# Nanobody mutations against a Sphingomonas response regulator receiver protein

The target is a response regulator receiver protein from Sphingomonas.

Target sequence: MPGRSVRERVLLVDSQDESRRALQLLLQGCGMDVRAFSSAAAAMAETMLEQIRTLLIARQLSDGDAIELLRRLAARGWRGRAILIAGESHAELDDAARDAGFAGVVKKPVGRLELLGALAR

Starting nanobody, numbered sequentially rather than by an antibody scheme: QLQLVESGGGLVQAGGSMRLSCAASGFTLTGSAGWHRQAPGKQRELVAKINAFSTTYDDSVKGRFTISRDNTKNTVYLQMNSLKVEDTAVYYCAARYFPPDSVKTYWGQGTQVTVSS

Predicted structure:
């Protein structure tokens, strides 16, 4: 009897309004409880980090980049699955992102199958 | 501009200790950073690496070397204990940086570590 009270909570950070809204809808359609933010500063103010197991962070943000945000959240003790959202996806970026601590990279525009694959890891 | 500067190398007796430092300028050490080494006639090899969550070590240095990072000083360190003659090499700092359209790996110029018996 899975219910809405057991939804996985996801932090989504993307400064591009259209992309952020599309991703929020897609994640909600996958059954996620989405906390969406348009900036790194807003995401850093999140008070329920311990309840978040998955981060989706767009590579470039209006006030920084995804790698810097991940480092700052990790320094506050956050542990979980971080996914980088980028305009390009290729072996060098994938390797560098994993090297930085991301579980994977998904390419914009994000499709349902690609997202489900990244979330299954 | 963008650079990594190593310091702390030199001559040390086997069994001794040494600490290497690598300071970044022109960019913030936010991604992965690490130390590689190259002995004469050999290829450069990973020694230790640090990212947001964890550290990784080559098997030959586990338990003897410790990588750490001080974000307030924008510096990564390698503490080397119980040094052996086979640790003799040029040690290079490396860090990955993510400019908007690419991924860059920056390397320092290297610092010599010589372990005498």
């Amino acid at each position: 009897m899975p219910g809405r009270s057991v939804r996985e909570r996801v932090l989504l950070v993307d400064s591009q309004d259209e992309s952020r809204r599309a991703l929020q809808l897609l994640l909600q359609g996958c059954g996620m409880d989405v906390r969406a933010f348009s900036s790194a500063a807003a995401a850093m103010a999140e008070t329920m980090l311990e309840q978040i197991r998955t981060l989706l962070i767009a590579r470039q943000l209006s006030d920084g980049d995804a790698i810097e945000l991940l480092r700052r959240l990790a320094a506050r003790g956050w542990r979980g699955r971080a996914i980088l959202i980028a305009g390009e996806s290729h072996a060098e970026l994938d390797d560098a992102a994993r090297d930085a601590g991301f579980a994977g990279v998904v390419k914009k525009p994000v499709g349902r199958l690609e997202l489900l694959g990244a979330l299954a890891r | 501009q963008l650079q990594l500067v190593e310091s702390g190398g030199g001559l040390v007796q086997a069994g001794g200790s040494m600490r290497l430092s690598c300071a970044a300028s022109g960019f913030t050490l936010t991604g992965s950073a690490g130390w590689h080494r190259q002995a004469p006639g050999k290829q450069r090899e990973l020694v230790a690496k640090i990212n947001a969550f964890s550290t990784t070590y080559d098997d030959s240095v586990k338990g003897r070397f410790t990588i750490s990072r001080d974000n307030t000083k924008n510096t990564v360190y390698l503490q080397m204990n119980s040094l052996k003659v086979e640790d003799t090499a040029v040690y290079y700092c490396a860090a990955r940086y993510f400019p908007p359209d690419s991924v860059k790996t920056y390397w320092g110029q290297g610092t010599q570590v010589t372990v005498s018996s």

All structures and outcomes here are computed predictions, untested by experiment.

## Step 1: T30Y, F53I, Y97D

In the starting binder, Thr30 in CDR1 rests against target Glu68 and Arg71. Phe53 in CDR2 covers target Leu70, Ala74, Trp78, Arg79 and Gly101, while Tyr97 in CDR3 has no steady partner.

The predicted interaction benefits, and this variant becomes the current lead. Tyr30 touches target Glu68, Ile53 keeps target Leu70 and Gly101, and Asp97 stays free. Binder Ala52 and Phe98 now reach target Arg71 and Arg59, respectively. A smaller residue 53 may let the loops settle better, though no single mutation can take the credit.

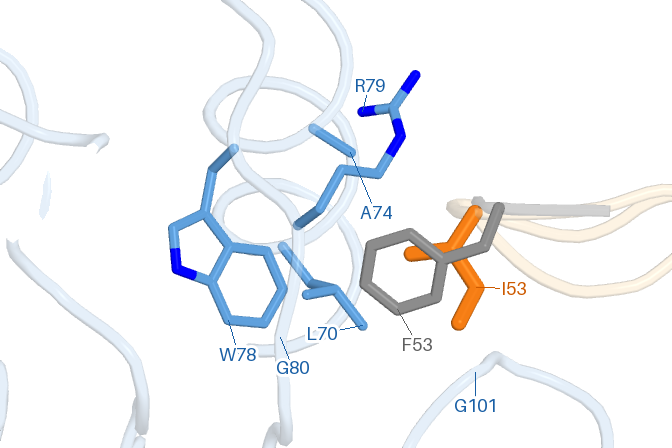
F53I near target Leu70, Ala74 and Gly101, with the old side chain gray, the new one orange and target residues blue. The close-ups each come from a single predicted structure, whose polar contacts are dashed; only those that persist from model to model count as bonds in the text.

## Step 2: Y30T, N51I, R96Y

Binder Tyr30 touches target Glu68, and Asn51 in CDR2 hydrogen-bonds to the backbone of target Asp99. Arg96 in CDR3 forms salt bridges with target Asp95 and Asp99.

Predicted binding goes down sharply, so the lead stands. The pose shifts, with Thr30 making a backbone hydrogen bond to target Arg71. Ile51 touches target Asp99 and Ala100 without the old hydrogen bond, and Tyr96 finds no lasting contact. Removing polar partners from this acidic patch is the likely cost.

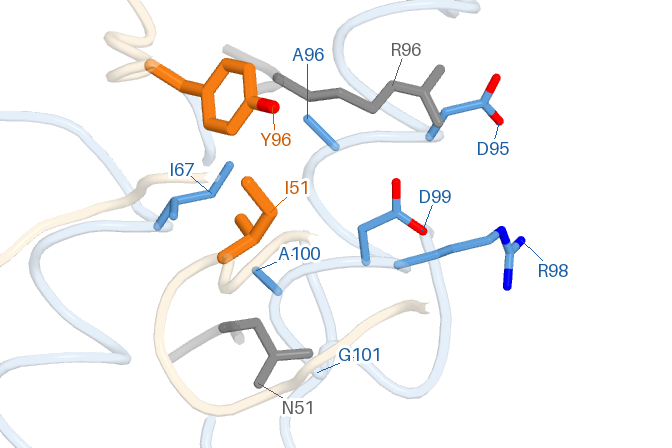
N51I and R96Y beside target Asp95, Asp99 and Ala100.

## Step 3: Y30A, S32Y, P100N

In CDR1, Tyr30 meets target Glu68 and Ser32 meets target Asp99. Pro100 in CDR3 lies against target Gln60.

With these mutations, the binder is predicted to hold the target less firmly, and they are dropped. Ala30 grazes target Ile67, Tyr32 stays on target Asp99, and Asn100 makes a backbone hydrogen bond to target Arg59. The salt bridges from binder Lys49 to target Asp99 and binder Arg96 to target Asp95 disappear, which may contribute.

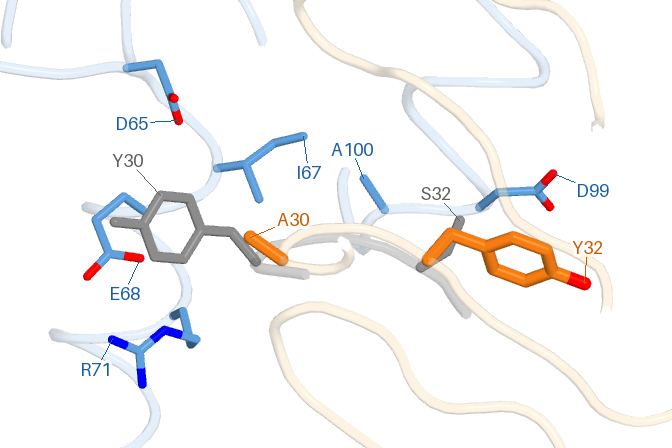
Y30A and S32Y with target Ile67, Glu68 and Asp99.

## Step 4: Y30V, I53Q, R96N

Binder Tyr30 contacts target Glu68, Ile53 sits on target Leu70 and Gly101, and Arg96 pairs with target Asp95 and Asp99.

When these mutations enter the current lead, modelled binding declines steeply, and none is kept. Val30 touches target Ile67, and Gln53 hydrogen-bonds to target Arg79, Gly80 and Gly101. Asn96, however, hardly reaches target Asp99, and binder Phe98 loses packing against target Arg59, Leu84 and Leu93. The new hydrogen bonds apparently cannot repay the lost charge pairing and burial.

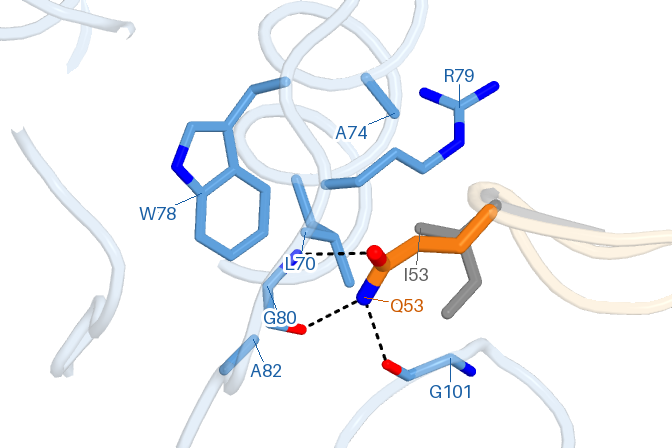
I53Q among target Trp78, Arg79, Gly80 and Gly101.

## Step 5: S54G, P99G

Ser54 in CDR2 has no steady target contact. Pro99 in CDR3 makes a backbone hydrogen bond to target Arg59.

Predicted recognition of the target is better, making this the current lead. Gly54 remains free and Gly99 keeps the bond. Binder Tyr30 gains target Asp65, although Arg96 loses its bridge to target Asp95 and binder Asp97 approaches the like-charged Asp65. The contacts do not clearly explain the gain; glycine may allow a more relaxed backbone.

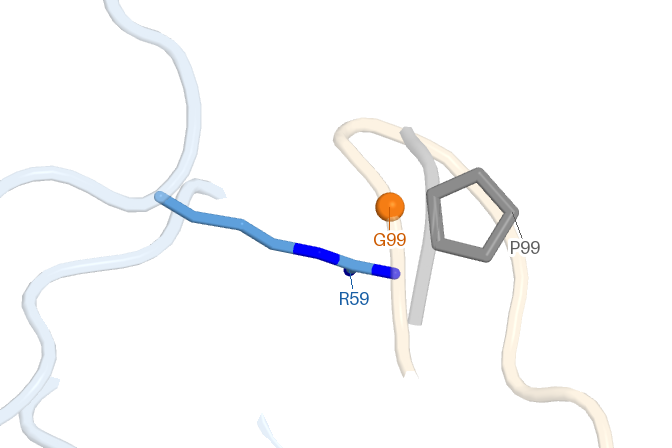
P99G next to target Arg59.

## Step 6: G31Y, S32R, V103R

In CDR1, Gly31 brushes target Ile67 and Ser32 touches target Asp99. Val103 in CDR3 rests on target Glu92, Leu93 and Ala96.

The computed interaction suffers badly, and the lead is unchanged. No reliable pose emerges, so the new contacts are unknown. Each replacement is much larger than the original, which suggests crowding against the target's helices.

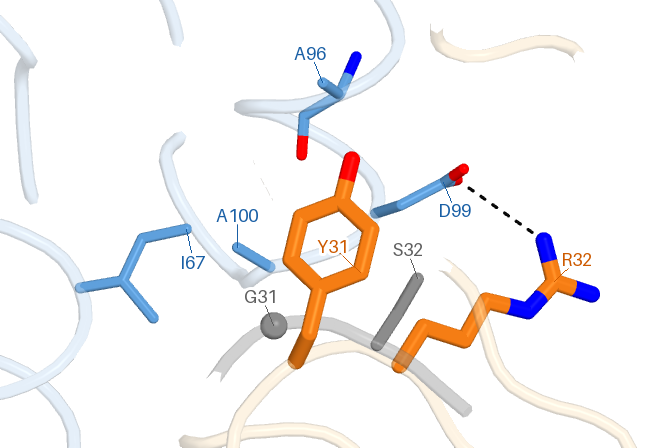
G31Y and S32R near target Ile67, Asp99 and Ala100.

## Step 7: R96H, G99I, P100Y

Within CDR3, Arg96 bridges to target Asp99, Gly99 makes a backbone hydrogen bond to target Arg59, and Pro100 does so to target Arg59 and Gln60.

Expected binding goes far down, and the variant is set aside. It cannot be placed on the target with confidence. Histidine, shorter and mostly neutral, is probably a poor substitute for arginine, and exchanging glycine and proline may reshape the loop.

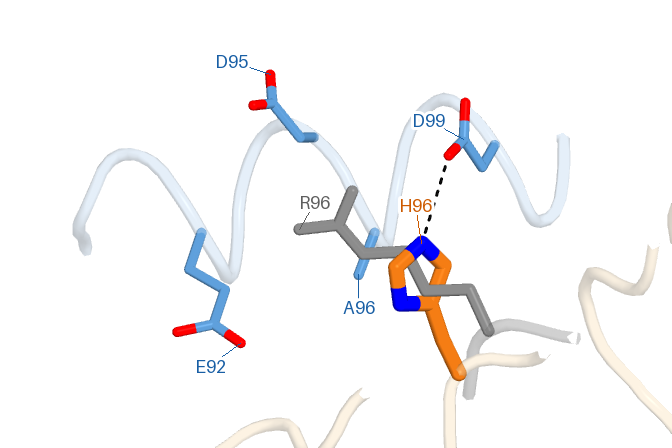
R96H with target Asp95, Ala96 and Asp99.

## Step 8: Y30T, I53K, D97H

Binder Tyr30 lies across target Asp65, Ile67 and Glu68. Ile53 touches target Leu70 and Gly101, and Asp97 sits near target Asp65.

The binder is predicted to grip far less firmly, so the lead stays. With the pose uncertain, only chemistry offers a guess: losing the aromatic ring and putting a charge beside target Leu70 may outweigh any relief of repulsion between the aspartates.

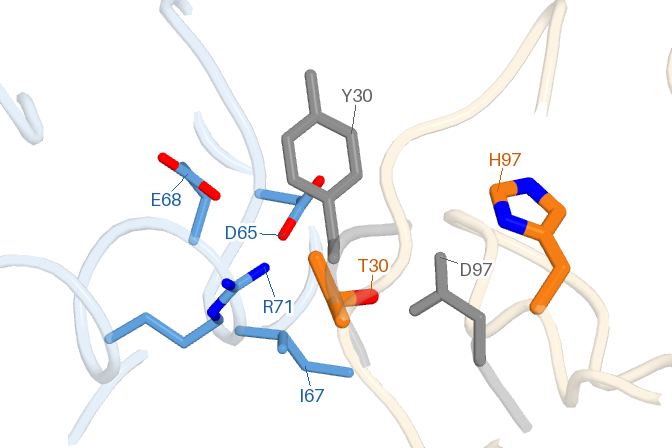
Y30T and D97H near target Asp65, Ile67 and Glu68.

## Step 9: S32M, K49E, G99W

Binder Ser32 touches target Asp99, which also forms a salt bridge with Lys49 in CDR2. Binder Gly99 has its backbone hydrogen bond to target Arg59.

Introduced into the current lead, these mutations make predicted binding decline greatly, and they are discarded. No dependable binding arrangement is found. Glu49 could repel target Asp99, and tryptophan may not fit the turn that glycine occupies.

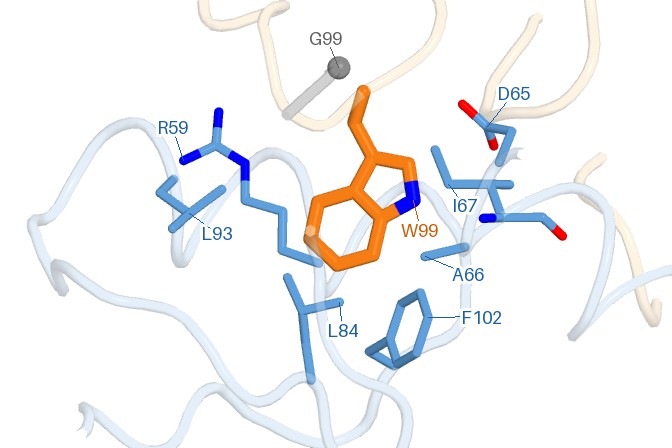
G99W laid onto the earlier design's pose, with target Arg59, Ile67, Leu84 and Leu93.

## Step 10: I53Q, F98L, D101Y

Binder Ile53 contacts target Leu70 and Gly101. In CDR3, Phe98 nestles among target Arg59, Ile67, Leu84, Leu93, Ala96, Ala97 and Phe102, while Asp101 skims target Arg59.

Modelled recognition is much poorer, leaving the lead in place. Leu98 retains only target Ala96 and Ala97. Gln53 hydrogen-bonds to the backbone of target Arg98, and Tyr101 touches target Gln60. Leucine probably underfills the largely hydrophobic pocket, though its effect is not isolated.

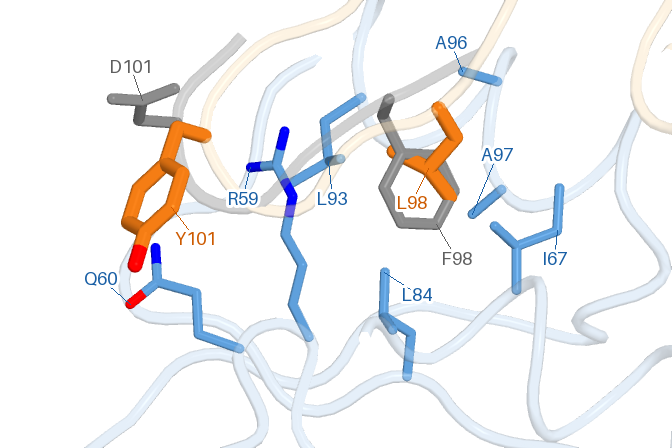
F98L and D101Y with target Gln60, Leu93, Ala96 and Ala97.

## Step 11: N51T, R96Y, F98W

Binder Asn51 and Arg96 hold target Asp99 by its backbone and side chain, respectively. Binder Phe98 fills the pocket around target Leu93.

The predicted interaction suffers heavily, and nothing carries forward. The variant has no trustworthy pose. Threonine may be too short for the hydrogen bond, tyrosine lacks the positive charge, and tryptophan may overfill the pocket.

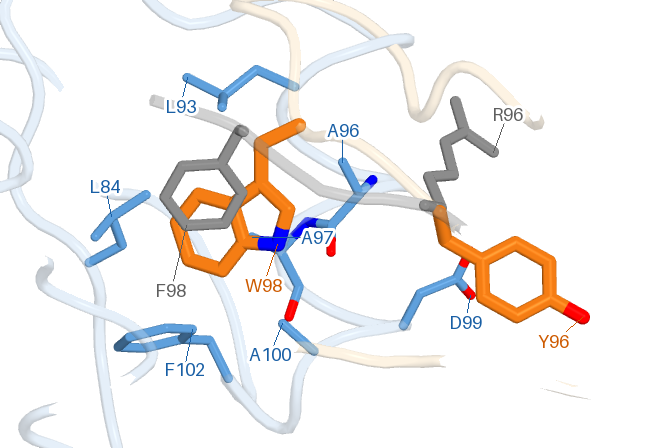
F98W and R96Y laid onto the earlier design's pose, near target Leu84, Leu93 and Asp99.

## Step 12: L29I, S32Y

In CDR1, Leu29 makes no steady target contact, while Ser32 touches target Asp99.

Computed binding goes down, and the lead is retained. Ile29 stays free and Tyr32 lies against target Asp99, but binder Lys49 loses its salt bridge there, as in step 3. The ring may displace the lysine, leaving the acid with less charge compensation.

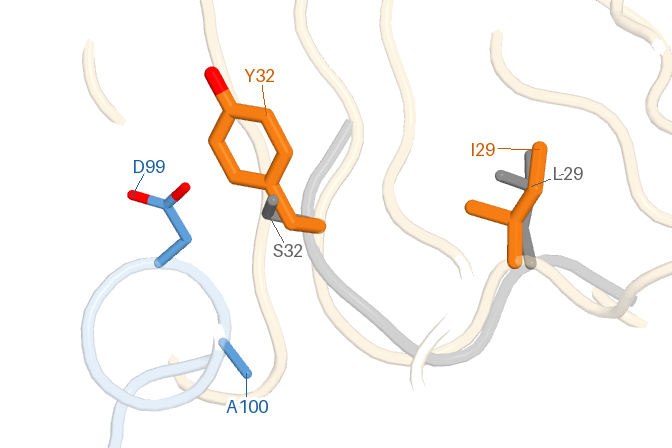
S32Y and L29I with target Asp99 and Ala100.

## Step 13: I53F, S102P

Binder Ile53 sits on target Leu70 and Gly101. Ser102 in CDR3 makes a backbone hydrogen bond to target Arg59.

With this pair, the binder is expected to hold much less firmly, and neither mutation is kept. Phe53 regains target Ala74, Trp78 and Arg79, and binder Asp101 bridges to target Arg59. Yet Pro102 loses the hydrogen bond, and binder Phe98 no longer leans on Arg59. Proline, rigid and lacking an amide hydrogen, may disturb this loop. More contacts at one spot need not mean a better design.

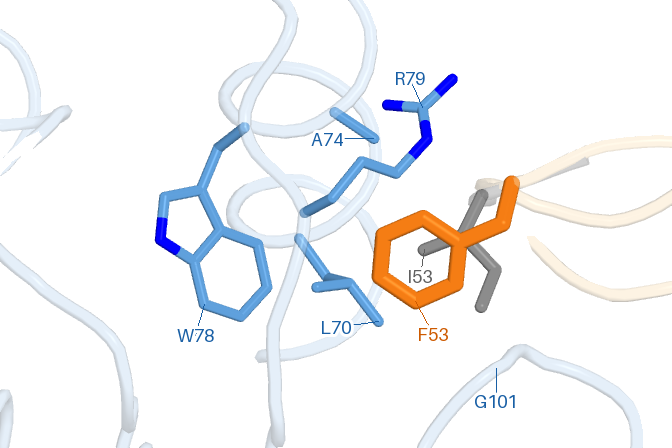
I53F against target Leu70, Ala74, Trp78 and Arg79.

## Step 14: L29I, S32Y, T105K

Binder Ser32 touches target Asp99. Neither Leu29 in CDR1 nor Thr105 in CDR3 has a steady target partner.

When these mutations are introduced, predicted binding improves, and the variant becomes the current lead. Ile29 remains free, Tyr32 rests on target Asp99, and Lys105 forms a salt bridge with that same aspartate. Only T105K separates this variant from step 12, so it earns the credit in this background. It plausibly replaces the bridge that binder Lys49 again loses.

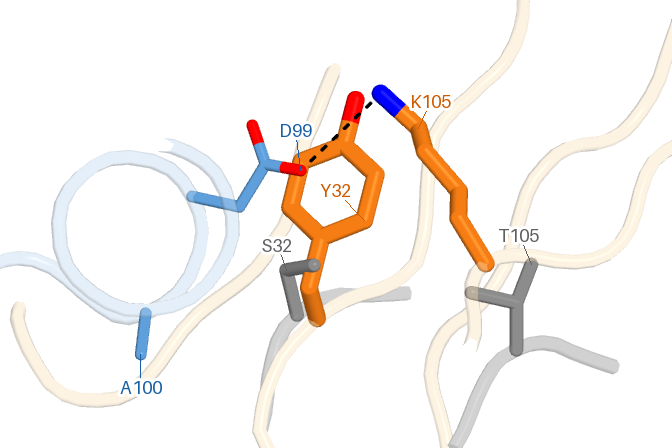
S32Y and T105K beside target Asp99 and Ala100.

## Step 15: G31P, Y32R, I53V

Binder Gly31 lightly contacts target Ile67, Asp99 and Ala100. Tyr32 lies on target Asp99, and Ile53 covers target Leu70, Ala74 and Gly101.

Predicted recognition is far poorer, so the lead holds. Pro31 presses on target Ile67, Arg32 touches target Asp99 without a salt bridge, and Val53 loses target Ala74. Binder Tyr30 and Phe98 also shed contacts, suggesting that proline may distort CDR1 and its surroundings.

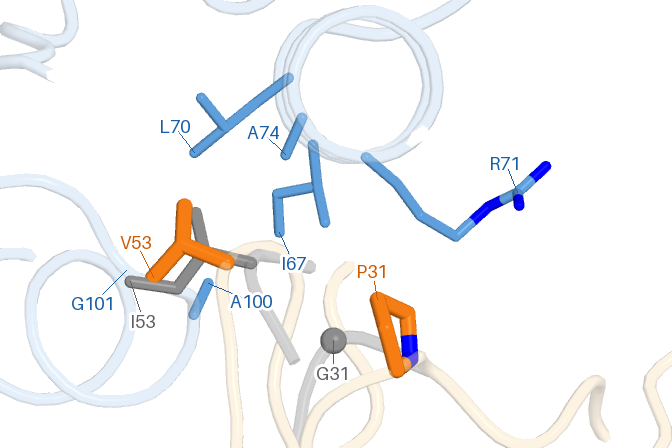
I53V and G31P with target Ile67, Leu70 and Ala74.

## Step 16: G31R, R96K

Binder Gly31 sits just within reach of target Ile67, Asp99 and Ala100. Binder Arg96 lies along target Ala96 and bridges to target Asp99.

The modelled interaction suffers severely, and the pair is dropped. No convincing complex forms. Arginine may not fit in glycine's space, or lysine may lack the reach and hydrogen-bond geometry of Arg96 despite keeping its charge.

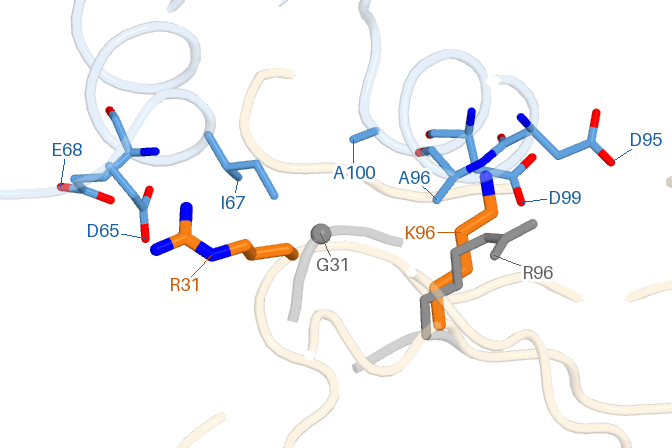
G31R and R96K laid onto the earlier design's pose, near target Ile67, Ala96 and Asp99.

## Step 17: N51I, G99P

Binder Asn51 hydrogen-bonds to the backbone of target Asp99, and binder Gly99 makes a backbone hydrogen bond to target Arg59.

Predicted binding drops a long way, and the lead is unchanged. Ile51 only grazes the target, and Pro99 has no steady contact. The backbone hydrogen bond between binder Ala52 and target Ala100 also goes, as it does in step 2. Asn51 therefore seems to help align CDR2, though proline may share the blame.

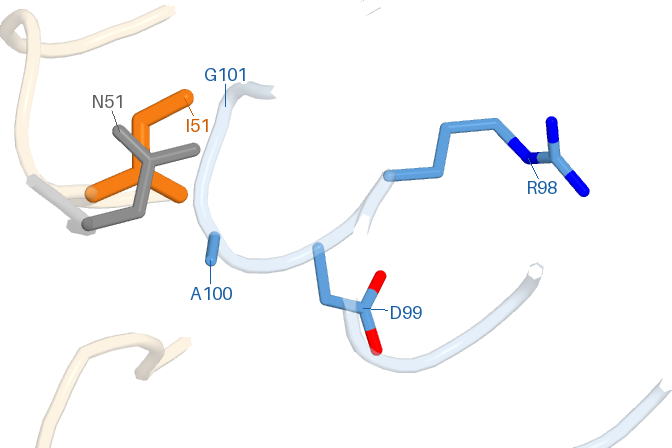
N51I beside target Asp99, Ala100 and Gly101.

## Step 18: Y32S, N51G, I53F

Binder Tyr32 and Asn51 both engage target Asp99, while Ile53 meets target Leu70, Ala74 and Gly101.

The binder's predicted hold is far weaker, and the mutations are not kept. Ser32 hydrogen-bonds to the backbone of target Asp99, the bridge from binder Lys49 returns, and Phe53 extends to target Trp78 and Arg79. But Gly51 has no steady partner, and binder Tyr30 leaves target Asp65 and Ile67. These losses probably outweigh the gains.

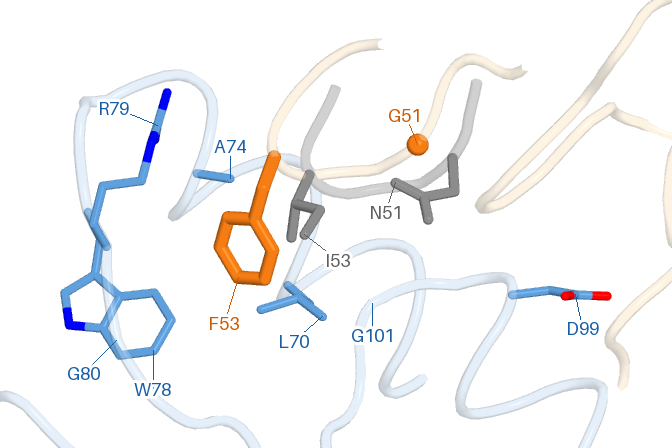
I53F and N51G with target Leu70, Trp78, Asp99 and Gly101.

## What this target wants from a binder

The best design overall comes from step 14 and carries L29I, T30Y, S32Y, F53I, S54G, Y97D, P99G and T105K. It is predicted to bind far better than the start, with a confidently modelled interface.

Final sequence: QLQLVESGGGLVQAGGSMRLSCAASGFTIYGYAGWHRQAPGKQRELVAKINAIGTTYDDSVKGRFTISRDNTKNTVYLQMNSLKVEDTAVYYCAARDFGPDSVKKYWGQGTQVTVSS

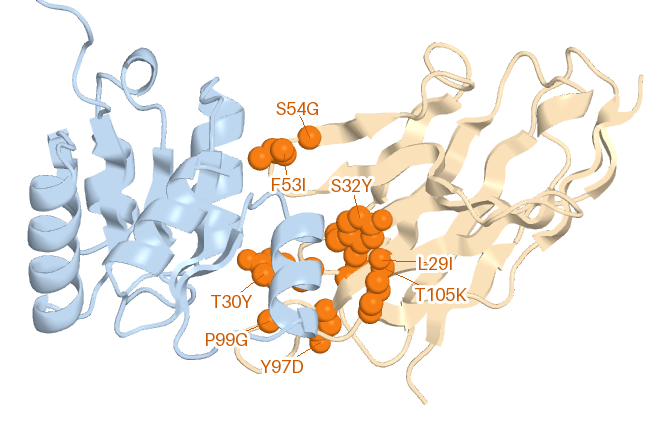
The final complex, with the target pale blue, the binder pale orange and side chains that differ from the start as orange spheres.

The predictions favor surrounding target Asp99 with complementary partners: Arg96 and Lys105 for its charge, and Asn51 for its backbone. Binder Tyr32 fits alongside them, but appears in an improved design only together with Lys105.

They also favor hydrophobic side chains of matched size. Binder Phe98 fills the pocket lined by target Ile67, Leu93, Ala96 and Ala97, with binder Val103 nearby. Binder Ala52 and Ile53 cover target Leu70, and Tyr30 offers a ring for target Ile67 and a hydrogen bond for target Asp65. Target Arg59 is held through backbone hydrogen bonds from binder Gly99, Pro100 and Ser102, so loop shape probably matters there.

The predictions disfavor replacing binder Asn51, Arg96 or Phe98, enlarging Gly31 or Gly99, placing proline at 102, putting a polar or charged residue at 53, or bringing an acid near target Asp99. Because these mutations come in combinations, each warning is an inference, and only T105K has an isolated effect.